# Designing a minibinder for a transposase IS4-like protein

The target is a transposase IS4-like domain-containing protein from Eubacteriales.

Target sequence: MEPVDRFRIKEPAILIADRGHEAYNDIAQIEQKRRNYLIRAKEKRGILSGLKLPDTPEFDVVFSYFLYKHLTNRIRREPQRYRWIPSKVHFDYIRNTSDSSHPISFRVVGFAVKEGLYKAVIANLPPDRFSVRFTTNAGESRHLFRT

Starting binder: MRSYRVHAVRVDPGISEEDRREVLRKALREVLGIEDPDLLELYLLAIRQIIEEYGPVFIIAARE

The two are predicted to dock like this:
Amino acid sequence: MEPVDRFRIKEPAILIADRGHEAYNDIAQIEQKRRNYLIRAKEKRGILSGLKLPDTPEFDVVFSYFLYKHLTNRIRREPQRYRWIPSKVHFDYIRNTSDSSHPISFRVVGFAVKEGLYKAVIANLPPDRFSVRFTTNAGESRHLFRT
Amino acid sequence: MRSYRVHAVRVDPGISEEDRREVLRKALREVLGIEDPDLLELYLLAIRQIIEEYGPVFIIAARE
């Protein structure tokens, strides 16, 4: 049961969660219910593992893939559009025996702590519907963190 | 599936932005255990933009 559902909230709501919710199944379930989330990203072995984040002090990027469990010739022709999830990883929207794929899109907003080390959140508020802009005390728009 | 503690924070539109940030800062620290001030500010900035778009209702879940 998703935490937002327990409170019977009628207004727009967002799930704000720690790294325990950082999994494709959680993200897909929240999106299936047309809800929004801000989930702290794992630094290792999470959704961001193997992804190329910008090498900038602060970043705000969108990743979009088709998740799959079984490799097909279509996937072999366009591997950059797909991302594999092992059969042992629970995912409600692809049966373990299926050749189907499931679209996933997520935004990663964060900052570098040092080379190769970052702190980030994963969200589903795309820029065209909701612009994330880091604002200064003086009302100027700028990045939240310094190098 | 992990067991979660859930805490709902409702932020009324009539309070000042300073009071809103303090309510949210407290909830983020107490419920999610966020101690890093830079990460805290990242959450607060993202939440502020959501409030501008959708209005003020928030749910904070804690991992256990």
């Amino acid at each position: 049961m998703e935490p937002v559902d327990r409170f019977r909230i009628k207004e727009p709501a967002i799930l704000i969660a720690d790294r325990g919710h950082e999994a494709y199944n959680d993200i897909a379930q929240i999106e299936q219910k047309r809800r929004n989330y801000l989930i702290r990203a794992k630094e290792k072995r999470g959704i961001l593992s193997g992804l190329k984040l910008p090498d900038t002090p602060e970043f705000d990027v969108v990743f979009s893939y088709f998740l799959y469990k079984h490799l097909t010739n279509r996937i072999r022709r366009e591997p950059q559009r797909y991302r594999w999830i092992p059969s042992k990883v629970h995912f409600d929207y692809i049966r373990n025996t299926s050749d189907s794929s499931h679209p996933i899109s997520f935004r990663v907003v964060g900052f570098a702590v040092k080379e190769g080390l970052y702190k980030a959140v994963i969200a589903n508020l795309p820029p065209d519907r909701f612009s994330v802009r880091f604002t200064t005390n003086a009302g100027e728009s700028r990045h939240l963190f310094r190098t | 599936m992990r067991s979660y503690r859930v805490h709902a924070v409702r932020v009324d539109p009539g309070i000042s932005e300073e009071d809103r940030r303090e309510v949210l800062r407290k909830a983020l620290r107490e419920v999610l255990g966020i101690e890093d001030p830079d990460l805290l500010e990242l959450y607060l900035l993202a939440i502020r933009q959501i409030i501008e778009e959708y209005g003020p209702v928030f749910i904070i879940a804690a991992r256990e």

Every structure and binding change here is computed by a model, not measured.

## The binder's loops, strands and second helix

What does D36Y+I59V do to the starting binder?

Prediction: Affinity decreases. In the parent, loop residue D36 forms a salt bridge with target K119, and second-strand I59 packs against target V4 and I9. Tyrosine removes the charge and valine shortens the reach, but the mutant's placement is too uncertain to show which matters.

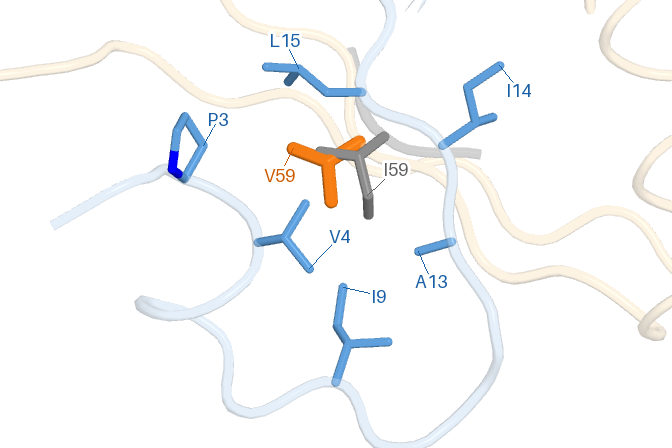
I59V near target V4, I9 and A13, with the old side chain gray, the new one orange and target residues blue. Here and below, any dashes link polar atoms that lie close in one sampled model; only those that persist from model to model count as bonds in the text.

How does E53V+V57N compare?

Prediction: The pair is neutral, and the parent stays. Loop residue V53 settles against target R129, while second-strand N57 gives up valine's packing on target I9 and E11. Gains and losses may cancel.

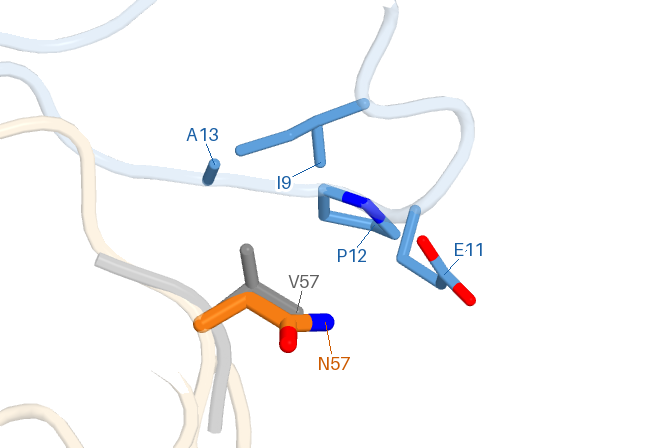
V57N beside target I9, E11, P12 and A13.

What follows from R2Y+Y43R?

Prediction: This is strongly deleterious, with no reliable binding geometry. The parent's R2 only grazes the target, whereas second-helix Y43 rests on target I16, L38 and V121. Arginine probably suits that hydrophobic patch poorly, especially near target R40, though it is not tested alone.

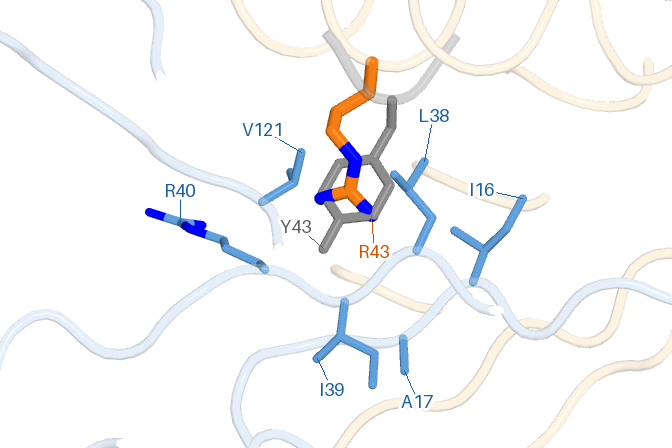
Y43R among target I16, L38, R40 and V121.

What about D36N by itself?

Prediction: The substitution is computed to be unfavorable, and the docking becomes uncertain. Asparagine keeps aspartate's size but cannot form the salt bridge to target K119, suggesting that charge matters.

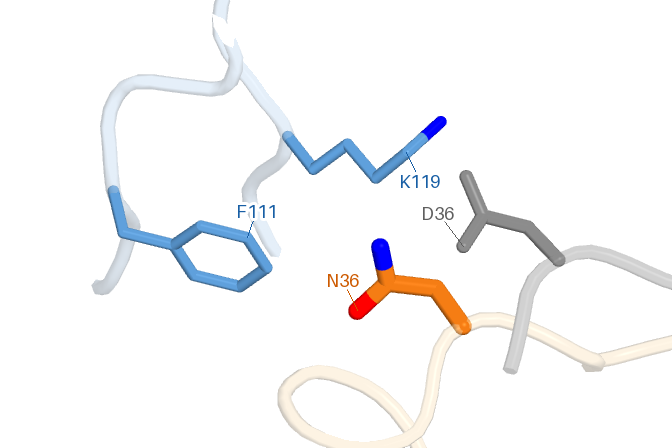
D36N near target F111 and K119.

And D36S?

Prediction: Affinity falls, again without a dependable arrangement. Like tyrosine and asparagine, serine offers target K119 no negative partner.

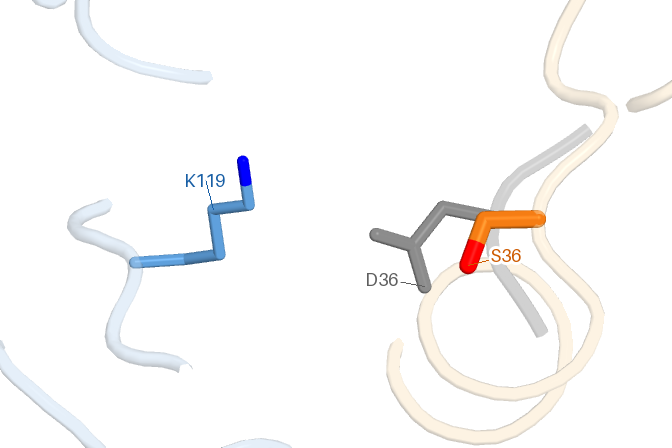
D36S beside target K119.

How does R10A+I47F+R63E fare?

Prediction: The combination is deleterious. In the parent, R10 hardly meets the target, second-helix I47 lies against target I16, and second-strand R63 against target D18 and G20. Phenylalanine might crowd its site, or glutamate repel target D18, but the model cannot place this mutant with confidence.

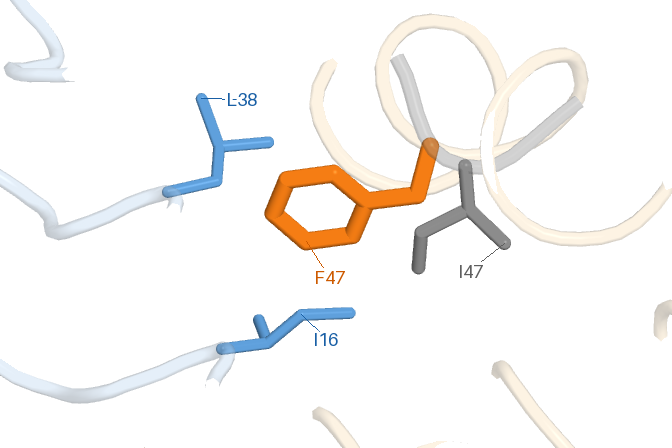
I47F near target I16 and L38.

## The second strand and first helix

What happens with I59H+A61I+R63L, all in the second strand?

Prediction: Affinity increases greatly, and this mutant becomes the parent. The binder shifts along the target's strand. H59 makes backbone hydrogen bonds with target P12 and I14, I61 with target I14 and I16, and L63 with target I16.

Where alanine offered only backbone pairing, I61 also packs on target I9, A13 and L15. L63 lies against target A17 and H21. Better hydrophobic coverage plausibly helps, although the three substitutions share the credit.

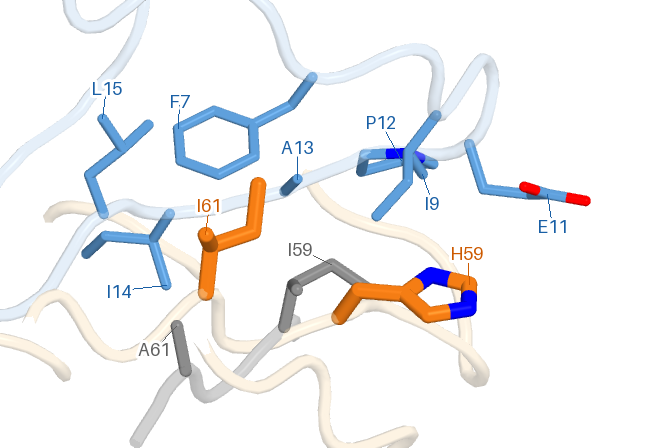
I59H and A61I along target I9, E11, A13 and L15, with the old binder laid onto the new pose.

What is the effect of L32E in the first helix?

Prediction: It is computed to be highly unfavorable. Leucine packs against target I16, while glutamate finds no lasting partner. Binder I50 also loses target I14 and L38, so a charge here may unsettle the wider hydrophobic face.

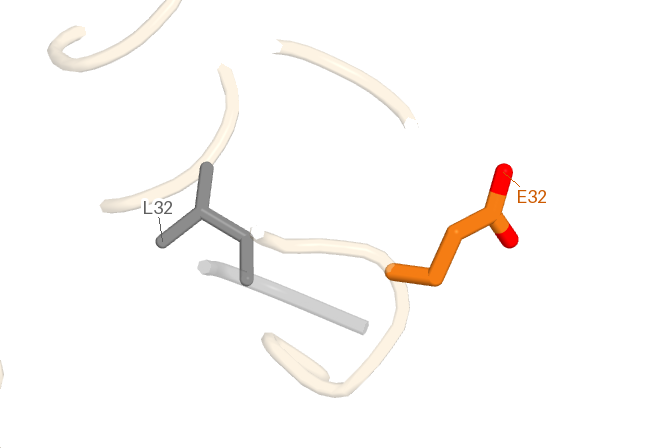
L32E, with the old binder laid onto the new pose and no target residue close enough to draw.

Where does I47W+I61M lead?

Prediction: Affinity drops sharply. The binder moves, with W47 touching target I16 and L38 instead of I14 and L38. M61 preserves the backbone pairing but loses target I9 and L15. Either tryptophan's bulk or methionine's different shape could spoil the fit.

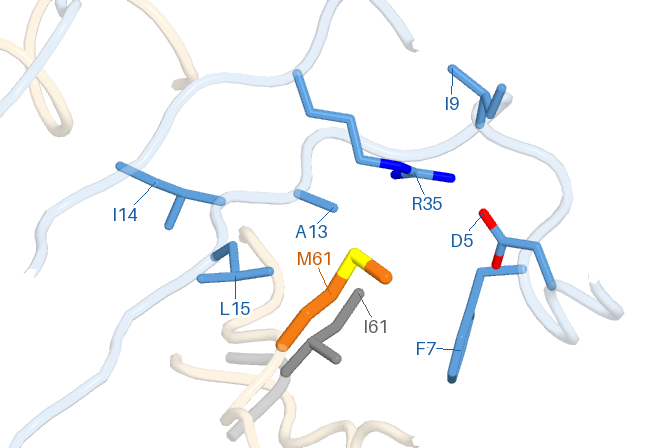
I61M near target I9, A13 and L15.

How about R2F+L32W+H59N?

Prediction: Together they are very deleterious. F2 still touches target H21, and W32 keeps target I16 while adding A17. N59 loses the packing on target E11 and the backbone bond to target P12. Frayed strand pairing may contribute, but these modest changes do not fully explain so large a loss.

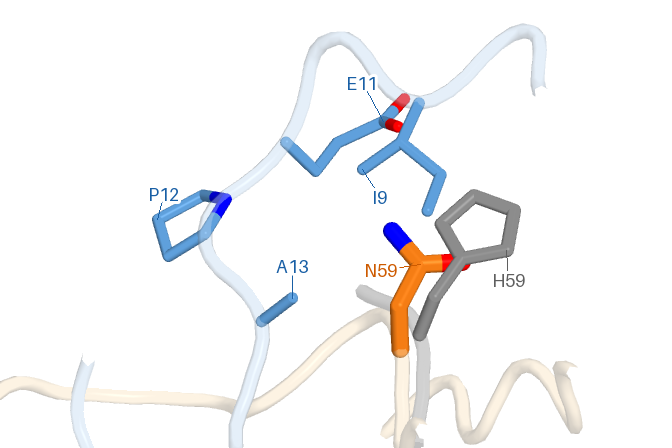
H59N beside target I9, E11, P12 and A13.

What does L32Y+I61E bring?

Prediction: A large decrease in affinity. The binder repositions, and Y32 no longer holds target I16. E61 gains a salt bridge to target R35 but surrenders target I9 and A13. The new charge pair apparently cannot offset the packing lost across the mutant.

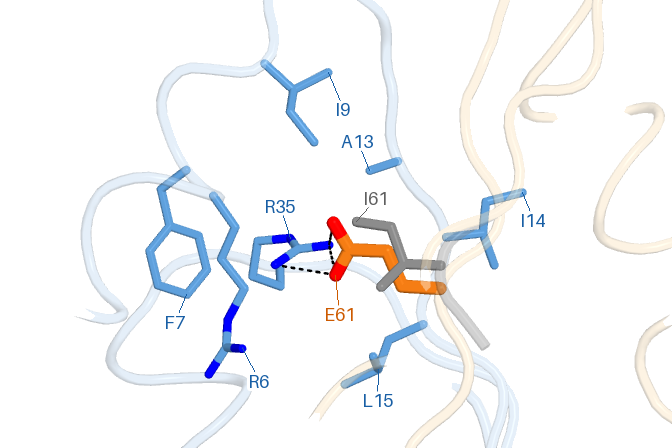
I61E near target I9, A13, L15 and R35.

## The second helix and C-terminal end

What comes of L42V+L63F?

Prediction: The pair is computed to be strongly unfavorable. Second-helix L42 nestles among target V109, G110, F111, K119, A120 and V121, while valine reaches only F111. F63 loses its backbone bond to target I16 and moves toward target L15 and D26 as the binder shifts. Both sites could contribute.

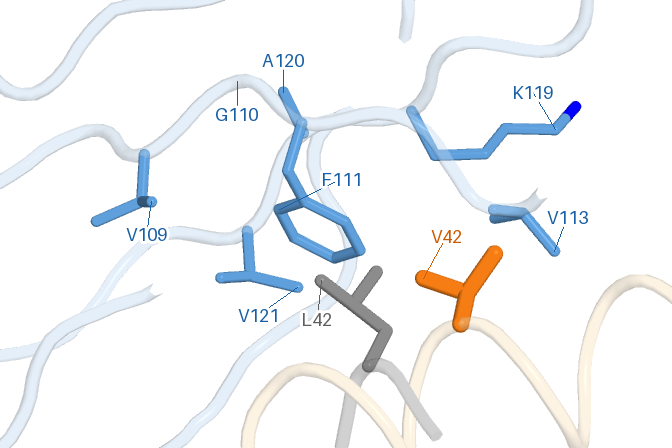
L42V among target V109, F111, A120 and V121.

What if the substitutions are L42I+L45M?

Prediction: Affinity declines steeply. I42, like valine, retains only target F111, and neighboring M45 loses leucine's contact with target V109. Isoleucine is leucine's size but branches closer to the backbone, hinting that shape matters at position 42.

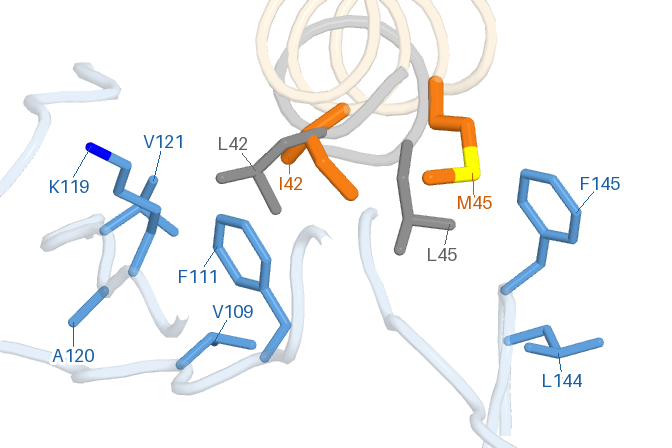
L42I and L45M near target V109, F111, V121 and F145.

How does Y43D+L63Q+E64H turn out?

Prediction: It is severely deleterious, and no trustworthy complex emerges. Aspartate replaces the ring covering target I16, L38 and V121, while glutamine replaces the leucine against target A17 and H21. The parent's E64 is peripheral, so lost hydrophobic packing is the likelier cause.

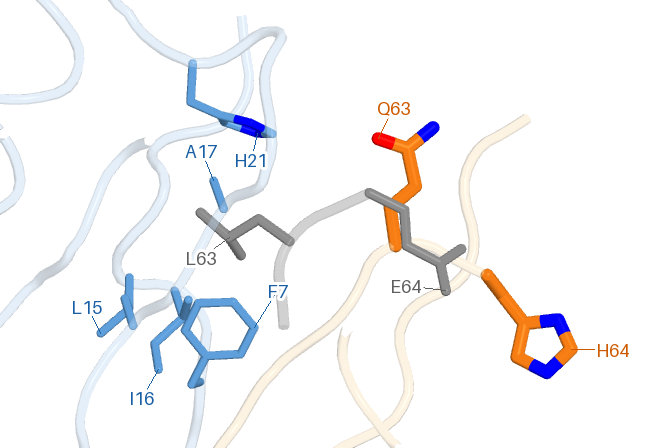
L63Q and E64H near target L15, A17 and H21, with the mutant laid onto the parent's pose.

What does L45H do alone?

Prediction: It is beneficial and is carried forward into the parent. Histidine keeps leucine's contact with target V109, adds packing on target F145 and hydrogen-bonds to target D60. A polar ring seems suited to this mixed surface, offering a bond that neither leucine nor methionine can make.

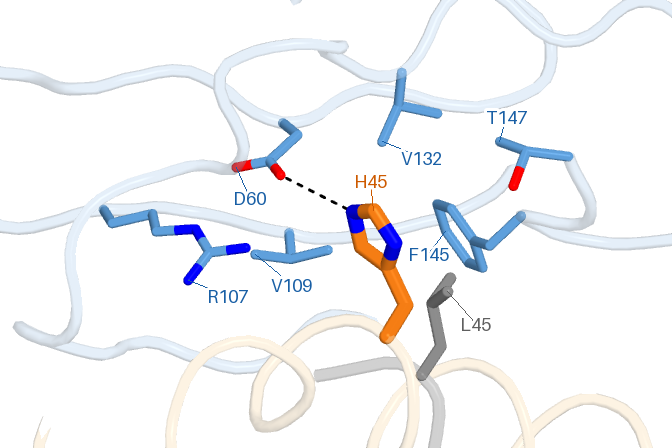
L45H near target D60, V109 and F145.

What about Q49E+E64R?

Prediction: Affinity rises, making this the new parent. Second-helix Q49 touches target L125 and hydrogen-bonds to the backbone of target P126, whereas E49 forms a salt bridge with target R107. R64 only brushes the target, but binder L63 gains a backbone bond to target D18. The salt bridge is an appealing explanation, though neither substitution is isolated.

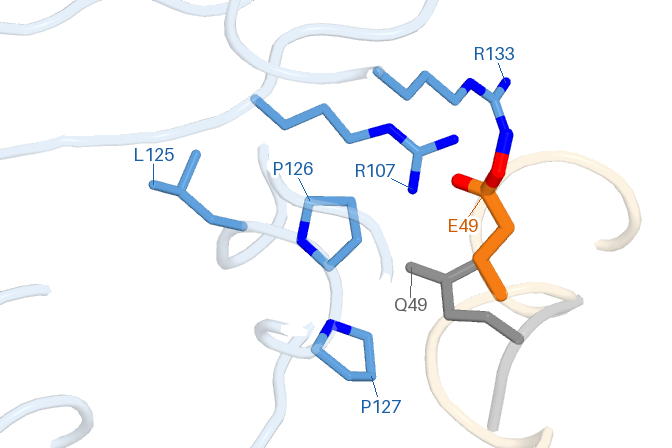
Q49E near target R107, L125 and P126.

How does the second helix respond to E41K+Y43F+I47V?

Prediction: The combination is computed to be very unfavorable. Position 41 has little target contact either way, and F43 retains tyrosine's hydrophobic partners. The shorter V47 scarcely reaches target I14 and L38, and binder H45 loses target H143 and F145. Looser helix packing may be responsible.

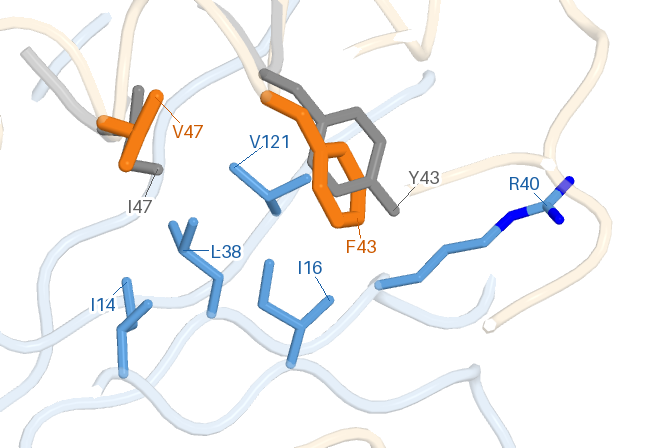
Y43F and I47V near target I14, I16, L38 and V121.

What is the result of L39M+I47Y+R48Y in the same helix?

Prediction: Affinity decreases markedly, and the binding position is unresolved. In the parent, L39 leans on target R40, I47 covers target I14 and L38, and R48 has no consistent partner. Every mutant with an aromatic residue at 47 loses predicted affinity, suggesting crowding, though each carries other substitutions.

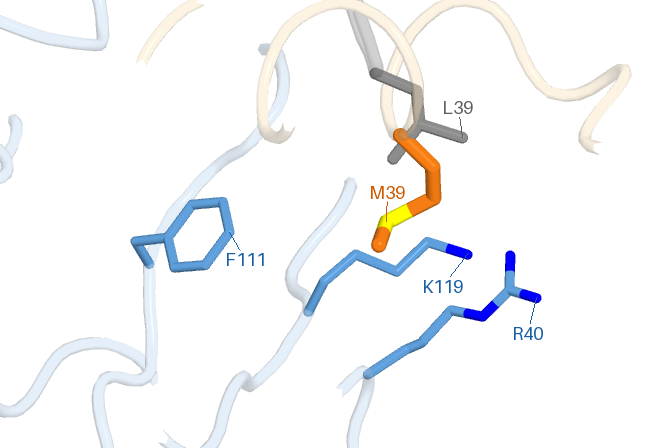
L39M near target R40, F111 and K119.

## What this target wants from a binder

The best design carries L45H+Q49E+I59H+A61I+R63L+E64R. Its modelled interface is confident, and its predicted affinity is far above that of the starting binder.

Final binder: MRSYRVHAVRVDPGISEEDRREVLRKALREVLGIEDPDLLELYLHAIREIIEEYGPVFHIIALR

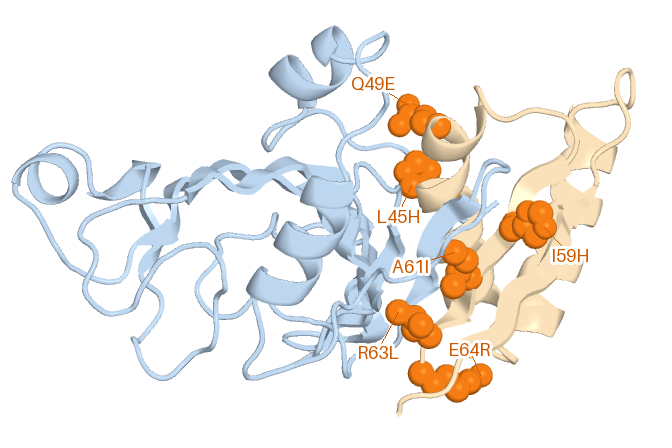
The final complex, with the target pale blue, the binder pale orange and side chains that differ from the start as orange spheres.

The predictions favor a binder strand that pairs with the target's backbone from P12 to D18. Binder H59 covers target I9, E11 and A13, while hydrophobic I61 and L63 pack around target F7 and L15.

They also favor closely fitted helices: leucine at binder position 32 against target I16, leucine at 42 against target V109, F111 and V121, tyrosine at 43 over target I16, L38 and V121, and isoleucine at 47 on target I14 and L38. Around this core, the preferred polar residues have specific partners: binder D36 with target K119, binder H45 with target D60, and binder E49 with target R107.

The clearest things to avoid, according to the predictions, are removing the negative charge at binder position 36 and introducing one at 32. Evidence from combined substitutions also argues against charges at 43 and 61, aromatic residues at 32, valine or isoleucine at 42, and either enlarging or shrinking 47.